User: My target is a PTS EIIA type-4 domain-containing protein from Bacillota, possibly just one domain of it: MISLLLLSHGSFADGVKQSLNRFYGESVQIDACCLLNEDDPKHFCDRILQIYRLNQPFEGMLILTDLEDGITTDCAAHVAKLFGDVRVVTGLNLKMALEACALRGELDLNTLARRIAHDAAASIRILP

The starting design is a nanobody: QVQLQESGGGLVQAGGSLRLSCAASGRDIILYAMGWFRQAPGKEREFVAAINLLFDHTKYVDSVKGRFTISRDNSKNTVYLEMNSLKPEDTAVYYCGAAGRLVQGIGGEKNYDYWGQGTQVTVSS

The predicted pose of the binder on its target:
Amino acid sequence: MISLLLLSHGSFADGVKQSLNRFYGESVQIDACCLLNEDDPKHFCDRILQIYRLNQPFEGMLILTDLEDGITTDCAAHVAKLFGDVRVVTGLNLKMALEACALRGELDLNTLARRIAHDAAASIRILP
Amino acid sequence: QVQLQESGGGLVQAGGSLRLSCAASGRDIILYAMGWFRQAPGKEREFVAAINLLFDHTKYVDSVKGRFTISRDNSKNTVYLEMNSLKPEDTAVYYCGAAGRLVQGIGGEKNYDYWGQGTQVTVSS
Repeated sequence: MISLLLLSHGSFADGVKQSLNRFYGESVQIDACCLLNEDDPKHFCDRILQIYRLNQPFEGMLILTDLEDGITTDCAAHVAKLFGDVRVVTGLNLKMALEACALRGELDLNTLARRIAHDAAASIRILP
Repeated sequence: QVQLQESGGGLVQAGGSLRLSCAASGRDIILYAMGWFRQAPGKEREFVAAINLLFDHTKYVDSVKGRFTISRDNSKNTVYLEMNSLKPEDTAVYYCGAAGRLVQGIGGEKNYDYWGQGTQVTVSS
């Protein structure tokens, strides 16, 4: 199964995890790391590396970050450079997280990453 | 509070085709997955095919891949199982299941909250 890690500036990643539990009706087994204003960026990156090691074995790790760039994405990209079984999708929204949880046991890492990135972007519409 | 009604079963010769339907009914129903399971005499119920209704992801047991197709209508309250190239080993009671919550695997029987009464499919040699 693919391991999921949510990264955000502030508590957004924790909020997404809480919403996932509401939809799935049980505690979803995922990690969320929230970068606080006073946090040291190097220590934040070290936390991500620790999660990567502690969650072994897995069929890959998919890191979902809040923003296109910044500390969260920089740390995620660094980990993905170090390890061939890590991918990063930016622009975390609830649709992205819901689909990732539903399909992480069904799809390989690259297929899952491409699908959730495409579907999350496609879900953003102006109404009417 | 959700009721499932299967239809479309029957007797067919090997190589033939059948289409099963499962209609869900109930007030204010929201379903996130629907699927087909089957049970042959003296065997445990086994997964056949399912669809995640939110993400349109489908899953099949290997023995039916390429022969069976699961689909849904626009209302998301009815699913179909198109069964082609039927074999005697496909003979079973086919049960429709539905989930009222998102699931992290649509092939798991324990994830389904609602069940129909089943429809018999018999494939003769």

How does it sit?

Advisor: It binds a mostly helical surface through CDR2 and CDR3. The structures and binding effects here are all computed and may be mistaken. Numbering is sequential along each chain, not an antibody scheme.

In CDR2, F55 lies against target K95, L98, E99 and A102, and its backbone hydrogen-bonds to target R115. Binder H57 rests on target L103 and E106, and binder K59 forms a salt bridge with that glutamate.

In CDR3, R101 hydrogen-bonds to the backbone of target G25. Binder L102 nestles against target F23, Y24 and L98, sharing a backbone hydrogen bond with F23. Binder Q104 leans on target Y24 and hydrogen-bonds to target R104.

User: With that as the working design, what does V103G+Q104N do?

Advisor: Predicted affinity falls sharply, and the mutant cannot be placed reliably. Binder V103 only grazes target Y24 and A102, but glycine may loosen the loop. Asparagine is a carbon shorter than glutamine and may not reach target R104.

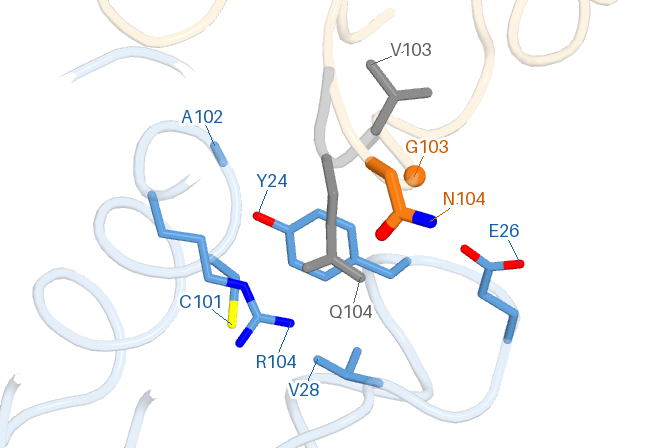
V103G+Q104N overlaid on the earlier pose near target Y24, A102 and R104, with old side chains gray, new ones orange and target residues blue. Dashes in these pictures mark polar contacts in a single prediction; the description keeps to bonds found in a majority of the models.

User: And Y32L+R101Q?

Advisor: It is predicted to bind far more weakly, with no dependable pose. Y32, in CDR1, brushes target F23, while binder R101 bonds to the target backbone. Losing the aromatic ring or the long cationic side chain could be responsible.

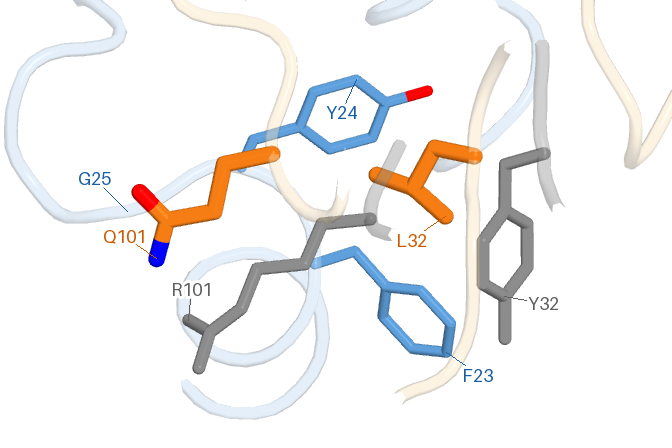
Y32L+R101Q beside target F23, Y24 and G25.

User: What about A33S+L54E?

Advisor: The calculation strongly disfavors it. Neither A33 in CDR1 nor L54 in CDR2 touches the target consistently, so contacts don't explain the loss of a clear pose. Added polarity might disturb the loops' own packing.

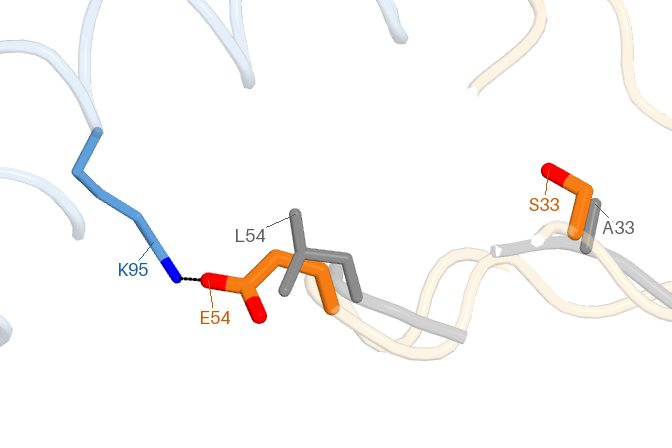
A33S+L54E with target K95.

User: How does F55W+L102H fare?

Advisor: It is a much poorer predicted binder, of uncertain placement. Both original residues press on target L98. Tryptophan may be too bulky for the helix face, and histidine too polar for target F23 and Y24, but the effects cannot be separated.

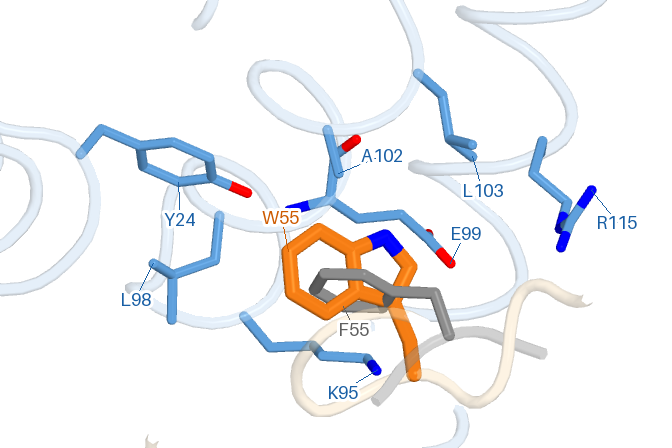
F55W among target K95, L98, E99 and A102.

User: What happens with R101K?

Advisor: Predicted affinity is essentially unchanged. The hydrogen bond to the backbone of target G25 disappears, and the lysine instead lies along target Y24 and G25. That bond therefore seems replaceable by contact from another long, positive side chain. The working design keeps R101.

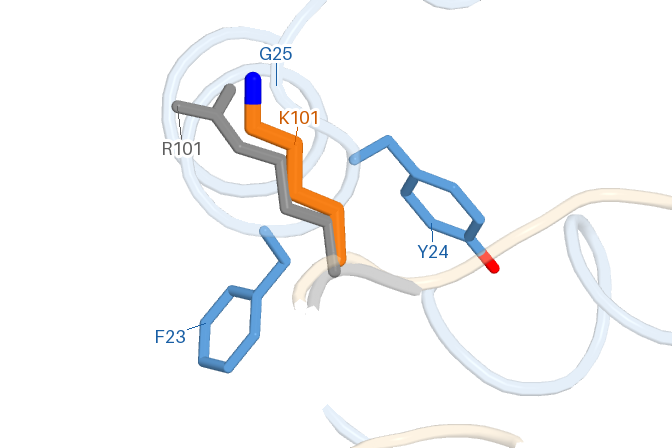
R101K next to target F23, Y24 and G25.

User: And Y32N+L102N?

Advisor: The pair is predicted to diminish binding greatly, leaving the pose unresolved. Asparagine is a plausible misfit for the greasy patch of target F23, Y24 and L98 that binder L102 covers. The ring that skims F23 from binder position 32 goes too, so the cause stays open.

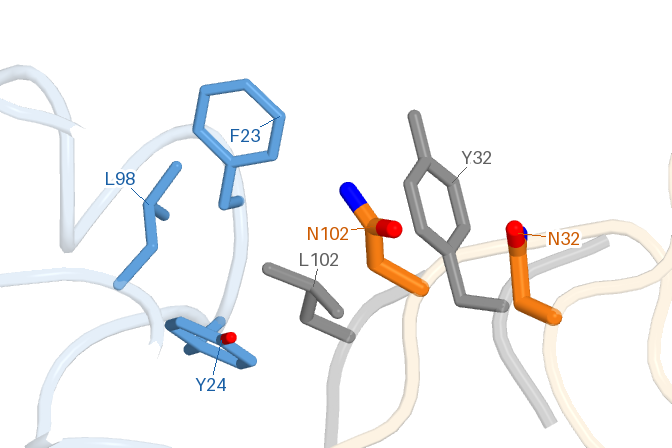
Y32N+L102N near target F23, Y24 and L98.

User: What does F55Y do?

Advisor: Predicted affinity drops steeply, and no trustworthy arrangement emerges. The only addition is a hydroxyl on the ring that sits against target K95, L98, E99 and A102. Perhaps it lacks room there, or is shielded from water without finding a partner.

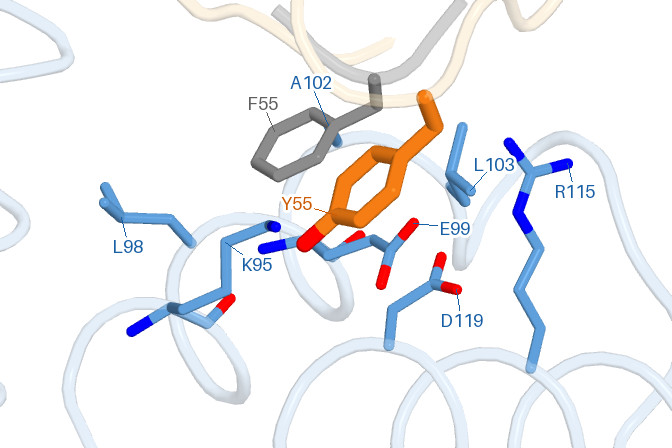
F55Y superimposed on the earlier pose, with target K95, L98, E99, A102 and R115.

User: How about N52W+V103M?

Advisor: This mutant is heavily disfavored by the calculation and has no settled position. Binder N52 and V103 both lightly touch target A102. Larger side chains might crowd that spot and hold the loops off the helix.

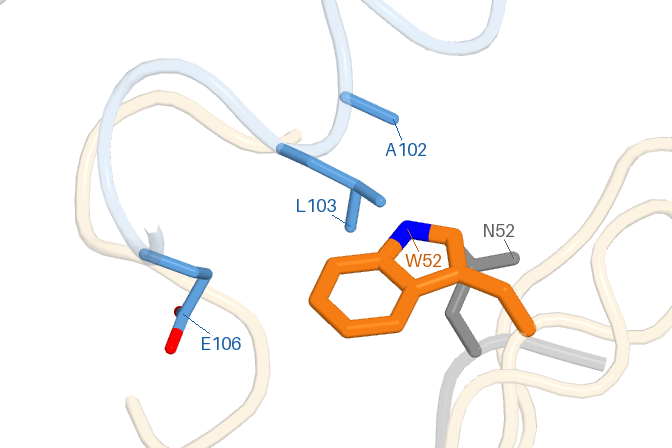
N52W near target A102, L103 and E106.

User: And L102R+I106L?

Advisor: It is a far poorer predicted binder, without a credible pose. Arginine brings a charge to the hydrophobic patch around target F23 and L98, which is likely costly. Binder I106 hardly meets target E106, but its change of shape could also contribute.

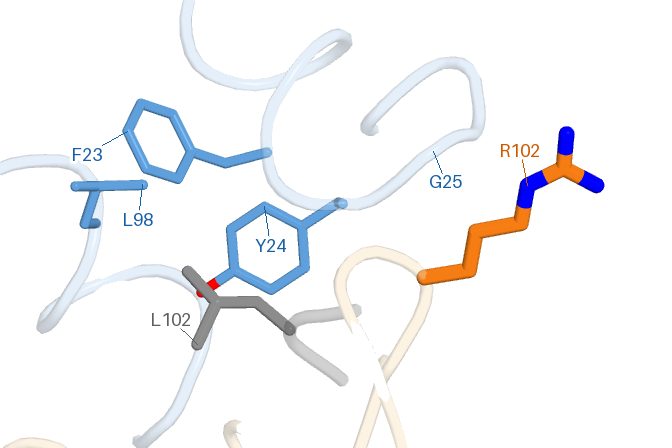
L102R laid over the earlier pose, beside target F23, Y24 and L98.

User: What comes of K59A+R101N?

Advisor: Binding is predicted to weaken severely, and the placement becomes unclear. Alanine cannot make the salt bridge to target E106, and asparagine may fall short of the backbone at target G25. Both loops lose a positive charge at once, so neither loss can be singled out.

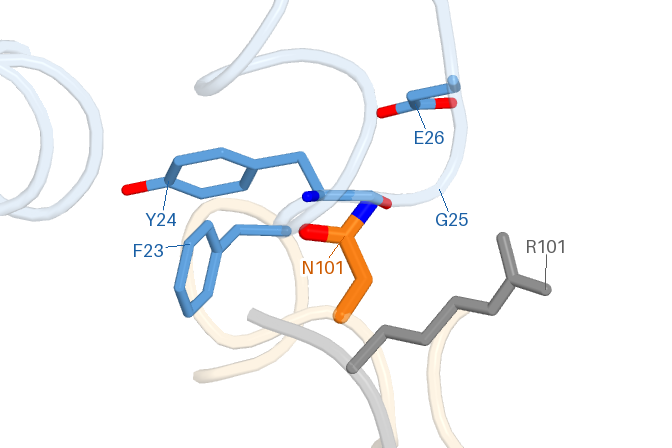
R101N mapped onto the earlier pose, near target F23, Y24, G25 and E26.

User: What about L54M?

Advisor: It is predicted to bind more tightly. Binder L54 has no lasting contact, whereas methionine just reaches target L98. Its longer, flexible side chain may extend the hydrophobic contact beside binder F55, though so light a touch may not be the whole explanation. The working design now carries L54M.

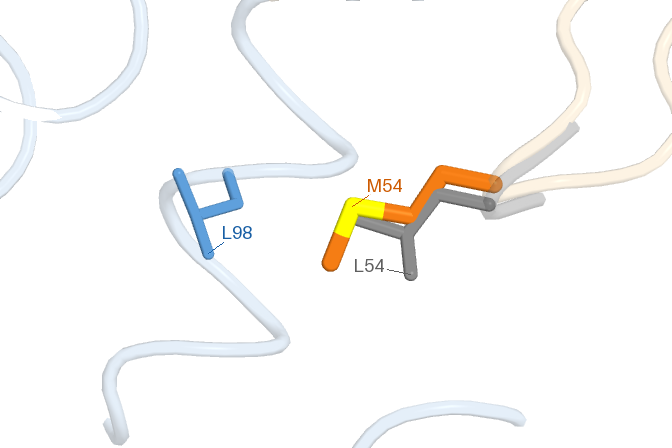
L54M beside target L98.

User: On that background, what does A33S+R101K do?

Advisor: Predicted affinity falls a long way, with no reliable pose. In the working design, binder R101 now rests on target Y24, and binder A33 still makes no regular contact. Since R101K alone is neutral in the starting design, suspicion falls on A33S, although the combination or the new background could matter.

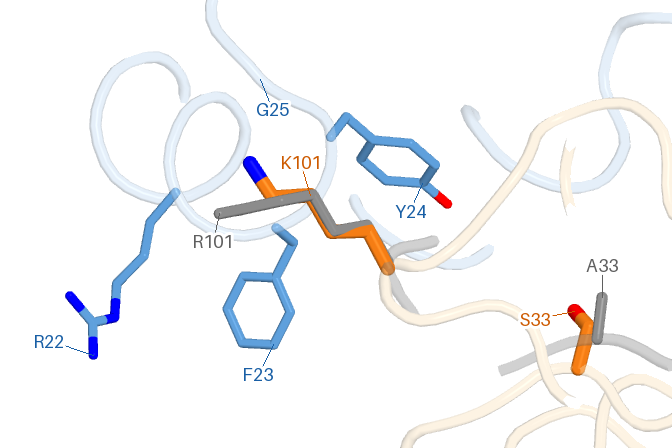
A33S+R101K with target R22, F23, Y24 and G25.

User: And H57F+G108L?

Advisor: The pair is predicted to boost binding. Phenylalanine keeps histidine's contacts with target L103 and E106 and adds target L107, and a nonpolar ring should suit those two leucines. Binder position 108, in CDR3, has no consistent target contact before or after. The contacts point toward H57F, but leucine could help by shaping its loop. Both edits join L54M in the working design.

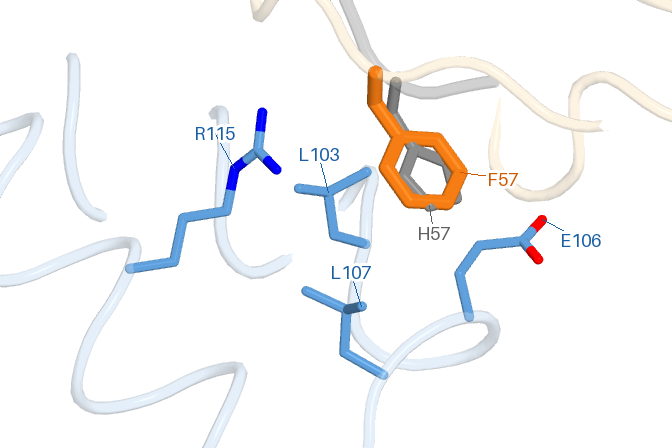
H57F against target L103, E106 and L107.

User: How does K59R+G105N compare?

Advisor: It is predicted to bind much more weakly, and its position is in doubt. Arginine keeps the charge that pairs with target E106 but changes the geometry. Binder G105 passes close to target A102 and E106, where a side chain might not fit or might strain the loop.

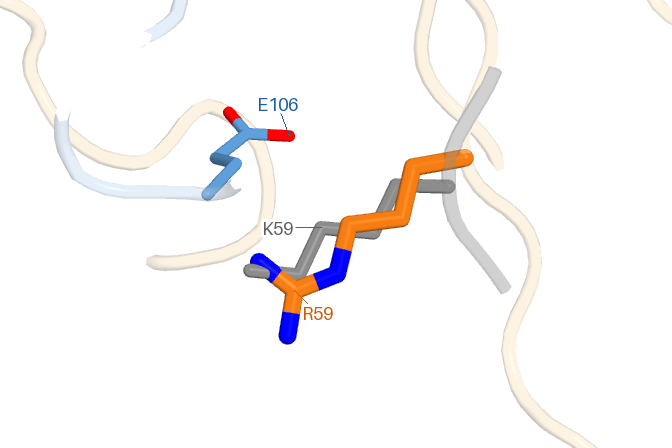
K59R with target E106.

User: What does F55L do?

Advisor: The calculation disfavors it by a wide margin and finds no convincing pose. Leucine is hydrophobic but probably cannot cover the helix from target K95 to A102 as a flat ring does. Together with F55Y, this suggests a site that is particular about shape.

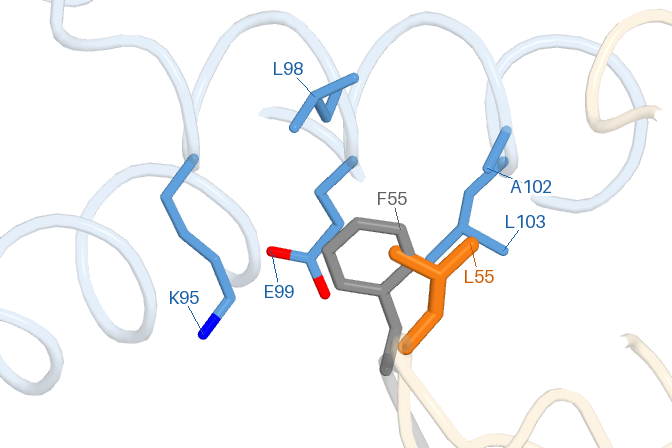
F55L overlaid on the earlier pose, among target K95, L98, E99 and A102.

User: And R101L+G105S?

Advisor: This is a much poorer predicted binder that cannot be positioned with any certainty. Binder R101 here lies on target Y24 and hydrogen-bonds to its backbone, a bond that leucine's side chain cannot make. Serine also fills space that binder G105 leaves open near target A102, so either edit could be at fault.

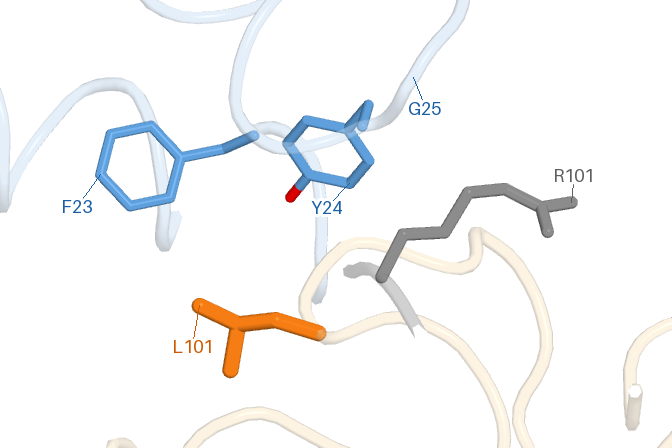
R101L superimposed on the earlier pose, near target F23, Y24 and G25.

User: What about Q104D?

Advisor: Predicted affinity plunges, and the pose is no longer well defined. Binder Q104 fits against target Y24 and C101 while hydrogen-bonding to target R104. A negative charge might seem ideal near arginine, but aspartate is shorter and costly to strip of water. Reach may matter more here, which would also fit the mutant containing Q104N.

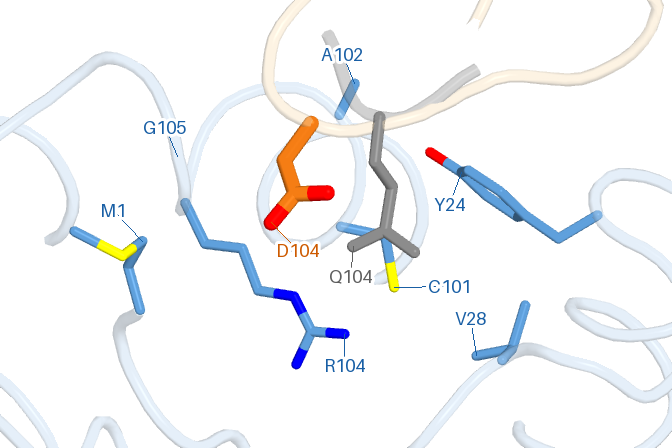
Q104D surrounded by target Y24, V28, C101 and R104.

User: And I106N?

Advisor: It is predicted to diminish binding drastically, with no clear placement. Binder I106 makes only glancing contact with target E106, so the interface doesn't explain this. The isoleucine may support CDR3 from within.

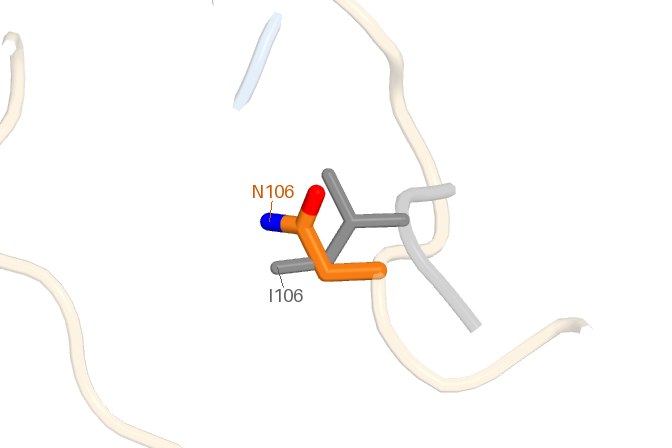
I106N, with no target residue near enough to be drawn.

User: Which design comes out best overall?

Advisor: The one carrying L54M+H57F+G108L: QVQLQESGGGLVQAGGSLRLSCAASGRDIILYAMGWFRQAPGKEREFVAAINLMFDFTKYVDSVKGRFTISRDNSKNTVYLEMNSLKPEDTAVYYCGAAGRLVQGIGLEKNYDYWGQGTQVTVSS

It is a far better predicted binder than the starting design, though its modelled interface is only moderately certain.

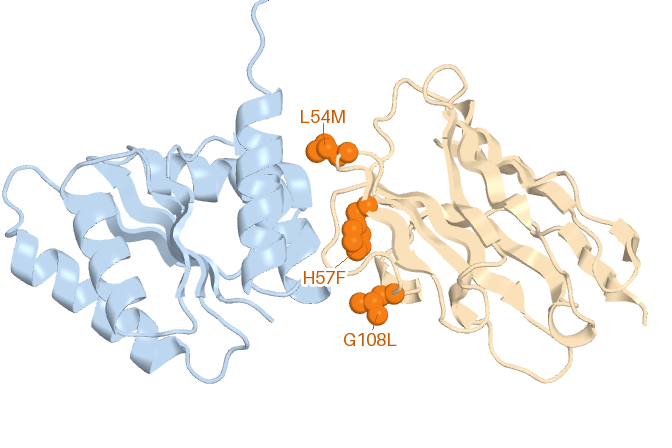
The final complex, with the target pale blue, the binder pale orange and the changed side chains as orange spheres.

User: So what does this target want from a binder?

Advisor: The predictions favor hydrophobic cover bordered by a few polar links. Binder position 55 wants phenylalanine against target K95, L98, E99 and A102. Leucine at binder 102 suits target F23, Y24 and L98, though its replacements all come paired with other edits. The gains in predicted affinity lie beside this core: methionine at binder 54, and phenylalanine at 57 together with leucine at 108.

For the polar links, the calculation favors keeping binder K59 opposite target E106, binder Q104 reaching target R104, and a long, positive side chain at binder 101 near target Y24 and G25.

It argues against tyrosine or leucine at binder 55, aspartate at 104 and asparagine at 106. Paired edits also caution against polar residues at binder 102, bulk near target A102, and replacing binder Y32, A33 or G105. Even a residue that scarcely touches the target can matter greatly to predicted binding.